The starting design is a helical minibinder of 88 residues, set against a helix-turn-helix domain-containing protein from Chloroflexota. Its first two helices lie along a helical face of the target, and its fourth helix meets one edge.

Target sequence: MSQSMASESWLSIKEAAAYLNIHPATLRRWADNGEIPYMLTPGGHRRFAQSDIQRFAELHRVARREVSLAEAWADRAMTRARQELPERSAAGWLAALDEPMRERHRALGRRLMGLTLQYVSADDGAHLLEEARALGRDYGELSKTAGASLKDALQAALFFRDKLLEATLELSETAPVRPGDSSRLVKRINALLNAVQLAIAEVYEADASGPTPPRNRRRA

Starting binder: MDAIVDLLYLFMGPENESELELFKIYVLAFVYVITGQDDAYDAFLEKAEEHEEEHGFTEDELEYLEQMEEAALNKKEALEDDDDDDDQ

Here is the predicted structure of the unmutated complex.
């Protein structure tokens, strides 16, 4: 009789969050939303029964395995992408390129996508902006070799920026983003893509050698 | 949703399931960097391990993975700094 009551352990928010392998702020939000039971001490501190935490951990693993925001979002993106794969693969101007050239474009694309995430998350990104300029020069040279106009080359970079900002906004509508983070994200994405776009333009302008009136801006 | 898929086809141009799995790795890292949700970080790590075991990574794909790992770690550290107030 008394042994079953004596076996119950009470956890602080830090101890419970550690057991669940989550941040204490997350557990606090769950508790405040009534998703997990707790008791208050006279001093106002939350305490969690270990048995409730163990039960919640099992139910939470089942829920995480079925659906999480991240996995649900990613699965929807994969489903959409897979539906379009037969129609989009090797489509447009990429289909006209031989395989080595297509792989060069894919490699540059992967690098741009990764560089964007690095720059958005970095405290100091000066070296990443220089990498962005190098990437823009490489993309500009590849585009020139493929016979693309400057307008066509810039259009790809503009679409990347627009789509990334749109994806960020779509995700932000389903998950809270901290104040100030939205402004920082927009500023960082634009700064990186401005660097890429200007580098592309510089590659195309390099063919205009000799004394040309429209190139006075280079001296300034 | 449509925006991130358009981004995929603009700049990665996947042609098979292996290349689609690289996209999923990116999306999970993207979700974590934007939202800070811990399950996105866990899913990112799990998916990267699965891809390595099943397909491996080329040299360019390893650089791509390293970029996303660095971005995720930067985000994780930023969140820990904001919430590290427990022993004042």

Binder residues L7, F11 and F30 rest on a largely nonpolar surface that includes the target's F160, L164 and L171. Around this core, binder carboxylates pair with the target's R80, R82, R88 and R106. All structures and binding effects described here come from computation rather than experiment.

Each candidate carries several swaps in the binder and is compared with the parent, the best design so far.

## Candidate 1

The swaps are M1V, A71H and L79W. In the parent, M1 lies against target R76 and A77, A71 sits on target L117, and L79 grazes target H23.

The candidate ranks lower. V1 keeps its neighbours and adds target W73, and W79 settles on target H23 and P24, but H71 finds no steady partner. Histidine may fit poorly where alanine met leucine.

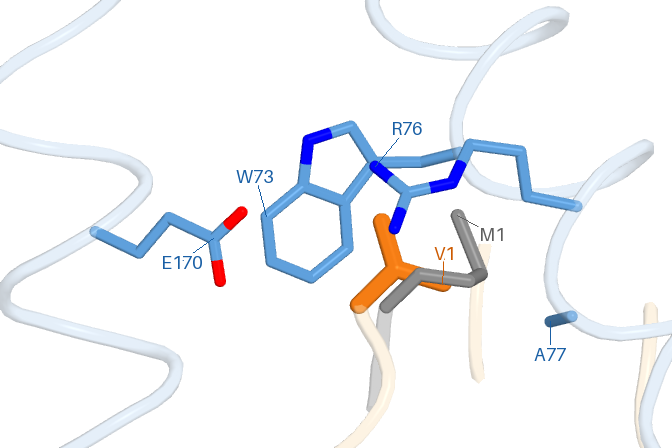
The M1V swap beside target W73, R76, A77 and E170, with the old side chain gray, the new one orange and target residues blue, as in all close-ups. The close-ups each come from a single predicted structure, whose polar contacts are dashed; a bond that most other predictions lack is treated as absent in the text.

## Candidate 2

L7F comes with Q37D, D42E and N74Q. L7 nestles among target F160, K163 and L164, and N74 hydrogen-bonds to target S121. Q37 is marginal, and D42 has no steady contact.

The result is a large predicted loss. F7 additionally reaches target M113, yet binder A3 and V5 lose contacts and Q74 lacks the hydrogen bond. The ring may crowd the first helix.

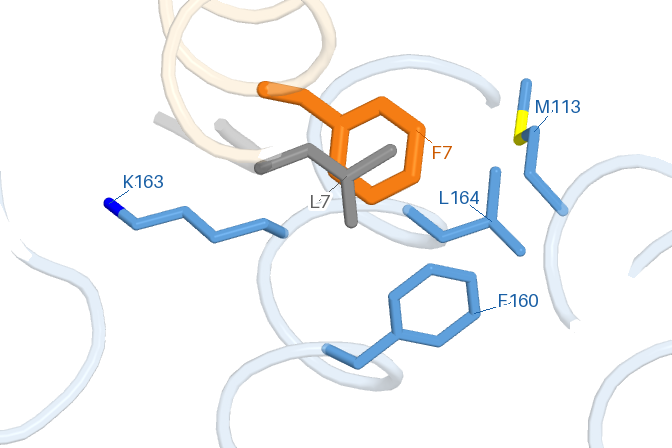
L7F among target M113, F160, K163 and L164.

## Candidate 3

This candidate combines M1L, I4R, Q37F and D87P. M1 meets target R76 and A77, I4 rests on target W73 and A167, and the other two only brush the target.

It scores far below the parent, and the binder shifts. R4 keeps target W73 but loses A167, while F37 finds target A63. A charge on the helix's nonpolar face is a plausible cause.

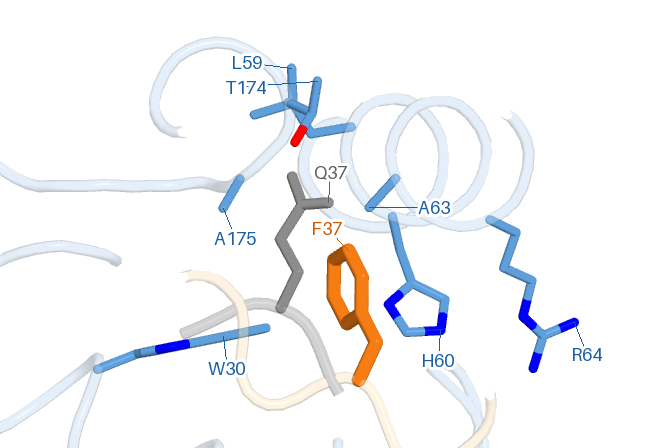
Q37F with target L59, H60, A63, R64, T174 and A175.

## Candidate 4

E19H, D39A and A40L alter peripheral positions. E19 skims target R106, and D39 and A40 skim the region around target A70.

The design underperforms in silico. The third helix gains contacts, including A39 with target A63 and L40 with target A70, but the binder moves and its F11 leaves target A156. New contacts at the edge may come at the core's expense.

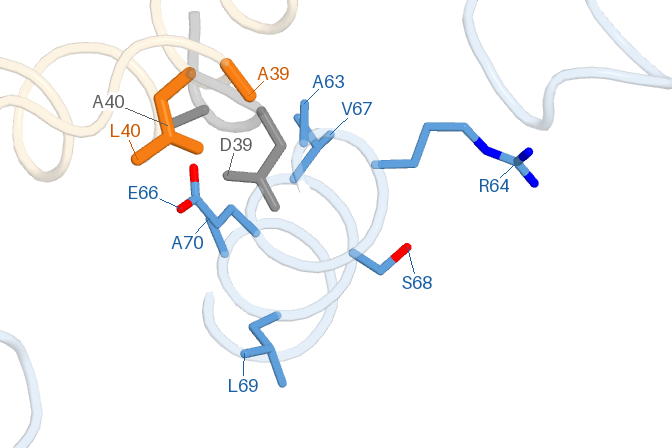
D39A and A40L near target A63, R64, S68 and A70.

## Candidate 5

Here the swaps are F11K, E19Y, Y26W and A71V. F11 sits among target G109, L112, A156 and F160. Y26 and A71 share target L117, and E19 is close to target R106.

Binding is predicted to weaken. W26 and V71 both extend their contacts, but in a shifted pose K11 merely grazes target R106. Lysine probably cannot replace a ring in such a nonpolar pocket.

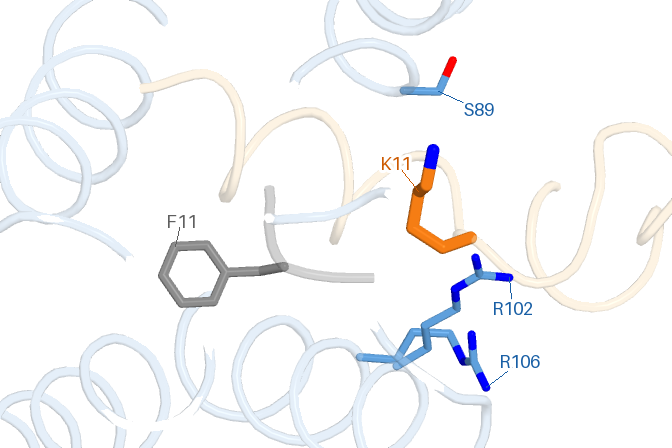
F11K near target S89, R102 and R106, with the old binder laid onto the new pose.

## Candidate 6

M1Y and A3D are joined by K75Y and D87Y. M1 lies on target R76 and A77, and A3 fits against target K163, E166 and A167. K75 and D87 make only glancing contact.

This one ranks far lower. Y75 hydrogen-bonds to target R178. D3 forms a salt bridge with target K163 but also approaches E166 and E170, whose repulsion may outweigh it.

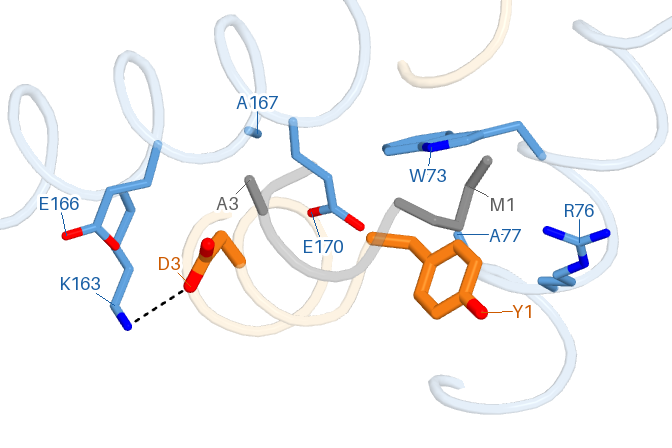
A3D and M1Y with target W73, R76, K163, E166 and E170.

## Candidate 7

The swaps are L7Y, P14F and D83L. L7 contacts target F160, K163 and L164, P14 brushes target L85, and D83 has no steady partner.

A predicted loss follows. Y7 hydrogen-bonds to the backbone of target G109, but binder Y9 loses its hold on target A81 and E84. As with phenylalanine, a ring at position 7 may displace its own helix.

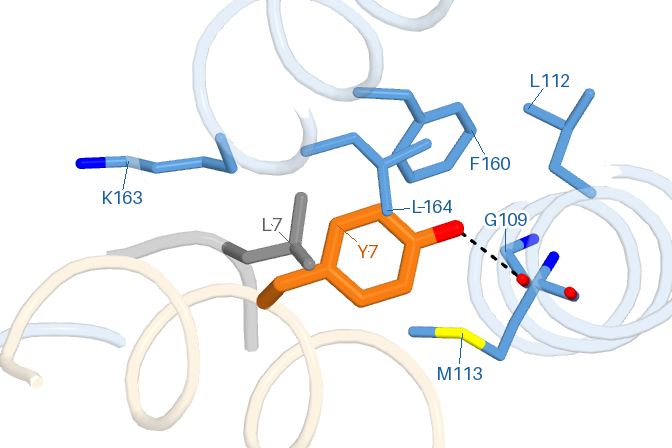
L7Y among target G109, M113, F160, K163 and L164.

## Candidate 8

E17S, F30V and D60E are made together. E17 forms a salt bridge with target R82, F30 spans the target from W73 and L117 to L164 and L171, and D60 grazes target R110.

The candidate falls far below the parent in the ranking. The pose changes, V30 hardly reaches the target, S17 loses the salt bridge, and E60 nears the like-charged target E103. Any of these could contribute.

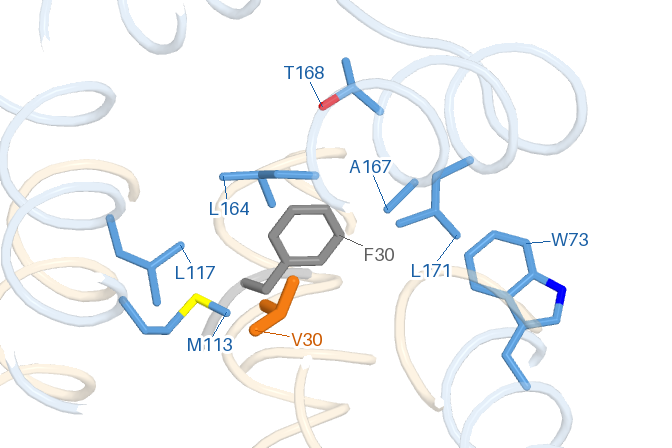
F30V with target W73, M113, L117, L164 and L171.

## Candidate 9

This set is P14Y, E19K, A71Q and L79R. Of the old residues, only A71 has a firm contact, with target L117.

Binding is predicted to weaken sharply. Q71 trades target L117 for Q118, and K19 and R79 have no steady partners. Y14 lands on target L85 while binder Y9 loses its backbone hydrogen bond there, so the two tyrosines may compete.

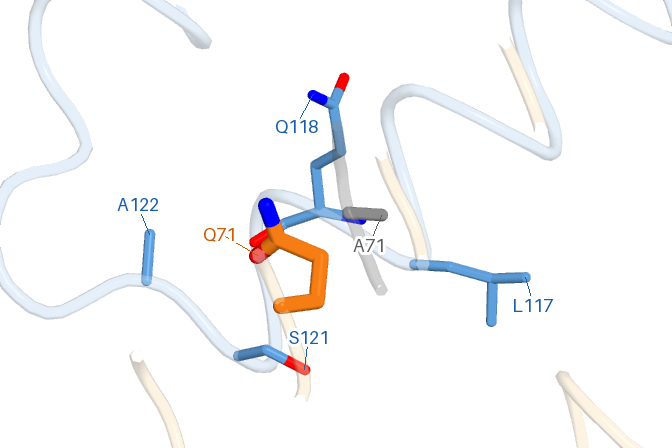
A71Q beside target L117, Q118, S121 and A122.

## Candidate 10

M1P accompanies E15I, E63M and Q67V. M1 touches target R76 and A77, E15 pairs with target R102 and R106, and Q67 hydrogen-bonds to target Q118. E63 has no steady contact.

The design scores level with the parent, which is retained. P1 and V67 still lie against the target, and I15 meets target L85. The vanished polar contacts are either worth little or offset by nonpolar ones.

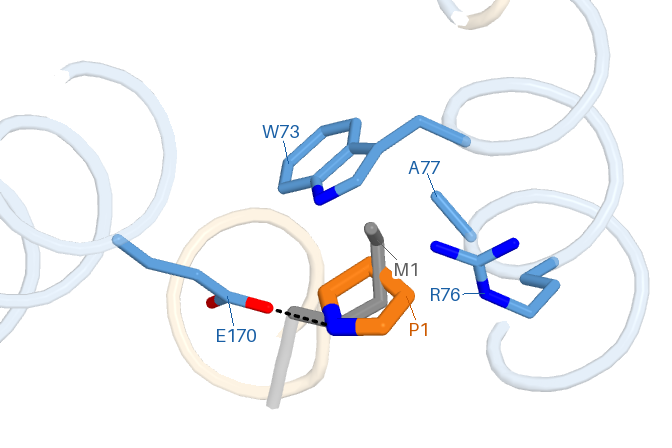
M1P beside target W73, R76, A77 and E170.

## Candidate 11

The swaps are Y9W, Y26R and D86K. Y9 lies along target A81, E84, L85 and R88, Y26 covers target M113 and L117, and D86 has no steady partner.

The candidate underperforms badly in silico, with a shifted pose. W9 hydrogen-bonds to target E84 but leaves L85. R26 abandons the nonpolar patch and lies near target R110, so lost packing and repulsion probably compound.

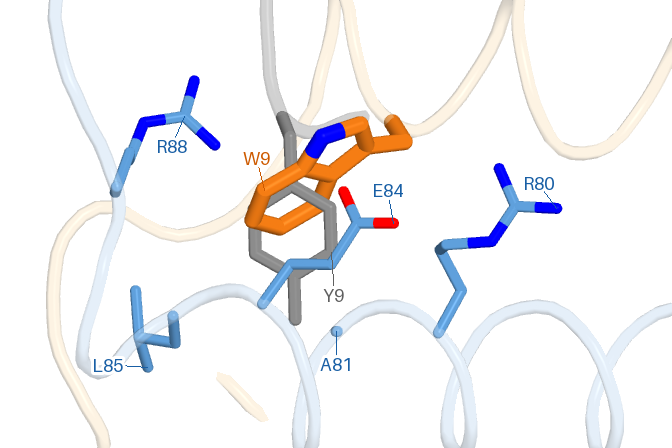
Y9W with target R80, A81, E84, L85 and R88, the old binder laid onto the new pose.

## Candidate 12

L20D, F30I and N74Y are combined. L20 leans on target R82, F30 covers the patch around target L164 and L171, and N74 hydrogen-bonds to target S121.

The ranking is essentially unchanged, and the parent stays. In a shifted pose, I30 touches only target M113, D20 forms a salt bridge with target R82, and Y74 rests on target S121 and A122. The ring at position 30 is thus replaceable in this combination, perhaps because the other swaps compensate.

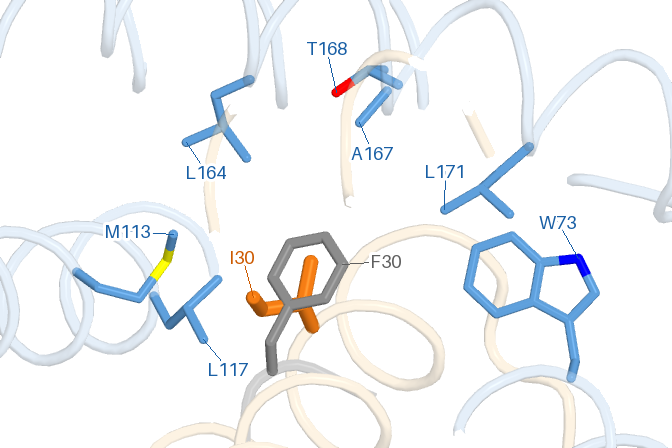
F30I with target W73, M113, L117, L164 and L171.

## Candidate 13

F23Y and F30N come with A40V and L79M. F23 rests on target M78 and F30 on the patch around target L164, while A40 and L79 are marginal.

The predicted loss is large, and the binder cannot be placed with confidence. No contacts are available to explain it, though a polar amide at position 30 would suit the nonpolar surface poorly.

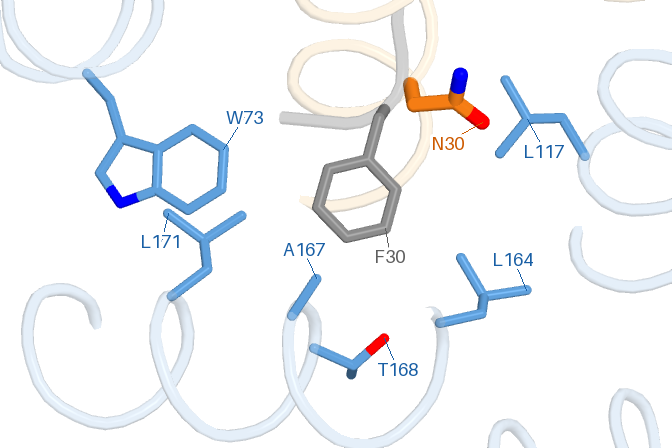
F30N near target W73, L117, L164 and L171, with the variant laid onto the parent's pose.

## Candidate 14

The swaps are M1D, I4Y, L79D and D83T. M1 lies on target R76 and A77, with a backbone hydrogen bond to target E170, and I4 meets target W73 and A167. L79 and D83 contribute little contact.

It scores far below the parent. The binder shifts, Y4 keeps the same partners, and D79 pairs with target R178 but nears D181. D1 loses its packing and faces target E170, which suggests that acid is unwelcome at this end.

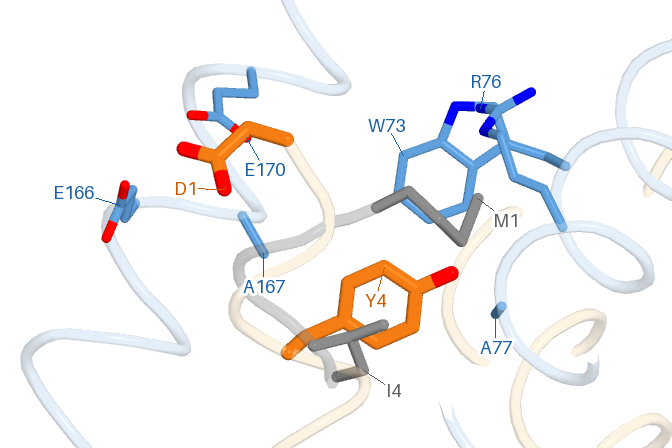
I4Y and M1D with target W73, R76, A167 and E170.

## Candidate 15

Y9F, L10E and I34V are made together. Y9 hydrogen-bonds to the backbone of target A81 and L85, L10 touches target F159, and I34 meets target T168, L171 and L185.

The candidate ranks higher and becomes the parent. F9 keeps the packing without the hydrogen bonds, and V34 keeps its partners. E10 stays on target F159 and hydrogen-bonds to target W93. Binder L7 and L8 now reach target M113, so the first helix may be seated better, though no single swap can take the credit.

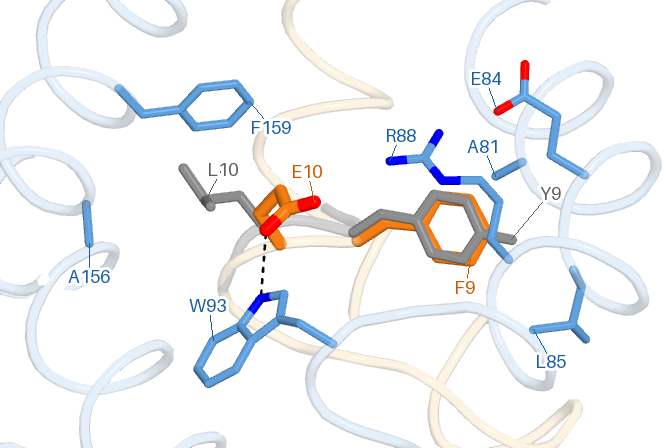
Y9F and L10E with target A81, E84, L85, R88, W93 and F159.

## Candidate 16

The swaps are L7I, G13P, L28Y and Q67M. L7 sits among target M113, F160, K163 and L164, and G13 skims target L94 and R106. L28 touches target A74, and Q67 hydrogen-bonds to target Q118.

This brings a predicted gain, and all four swaps carry forward. I7 keeps the same neighbours, and P13 rests on target R106. Y28 spreads onto target A70 and E71, hydrogen-bonding to the latter, while M67 adds target R111 and L115. Broader packing and a stiffer loop probably outweigh the lost hydrogen bonds, from position 67 and from binder E10.

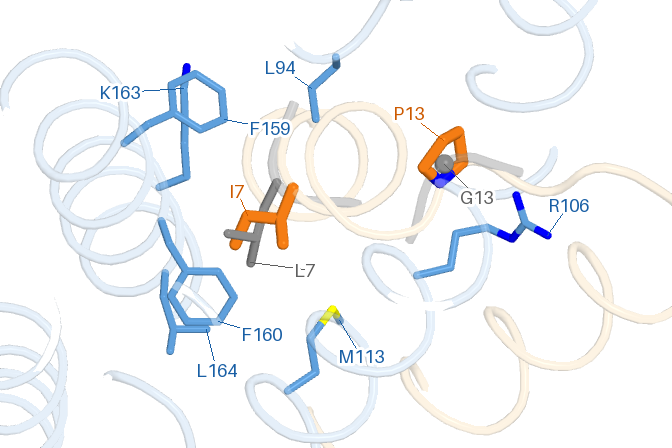
L7I and G13P with target R106, M113, F160, K163 and L164.

## Candidate 17

F9L, F11L and A71F are combined. F9 lies along target A81, E84, L85 and R88, F11 meets target Y139, A156 and F160, and A71 sits on target L117.

Predicted binding weakens greatly, and the pose shifts. L9 keeps its neighbours, but L11 loses target Y139 and A156, and F71 moves off target L117. Too little bulk at position 11 and too much at 71 are plausible causes.

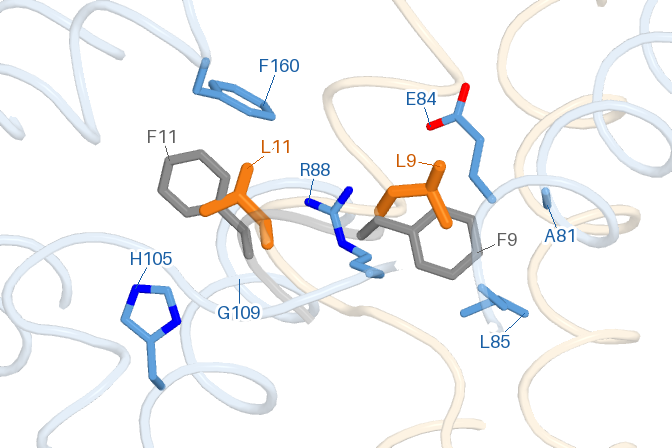
F11L and F9L with target A81, L85, R88, H105, G109 and F160.

## What the target favors

The best design is candidate 16, which carries L7I, Y9F, L10E, G13P, L28Y, I34V and Q67M. It ranks far above the start, and its interface is predicted with confidence.

Final binder: MDAIVDILFEFMPPENESELELFKIYVYAFVYVVTGQDDAYDAFLEKAEEHEEEHGFTEDELEYLEMMEEAALNKKEALEDDDDDDDQ

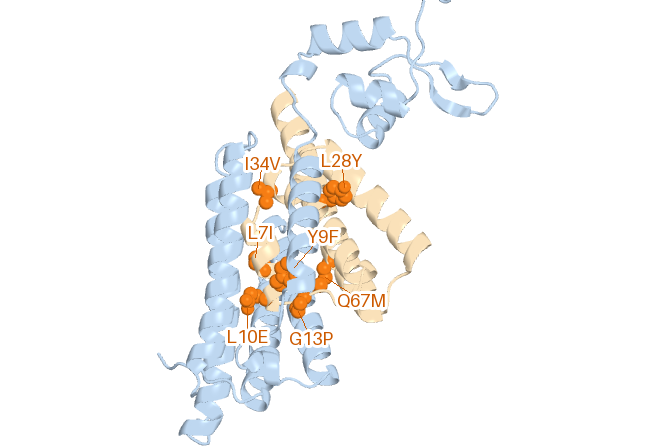
The final complex, with the target pale blue, the binder pale orange and side chains that differ from the start as orange spheres.

Because swaps always came in groups, preferences at single positions are inferences. The predictions favor a nonpolar face on the binder's first two helices: isoleucine at 4, an aliphatic residue at 7 against target F160 and L164, and phenylalanine at 9 and 11. Tyrosine at 26 suits target M113 and L117. Position 30 does best with a sizeable hydrophobe, phenylalanine making the broadest contact and isoleucine tolerated in one combination.

At the rim, the favored design has proline at 13, tyrosine at 28, valine at 34 and methionine at 67. Its acidic residues at 2, 6, 10, 17 and 21 pair with the target's R80, R82, R88 and K163.

The predictions disfavor rings at 7, anything larger than alanine at 71, charges at 4, 11 or 26, and acids at 1 or 3, near target E166 and E170. They also give little reason to pursue an extra hydrogen bond or peripheral contact when it loosens the nonpolar core.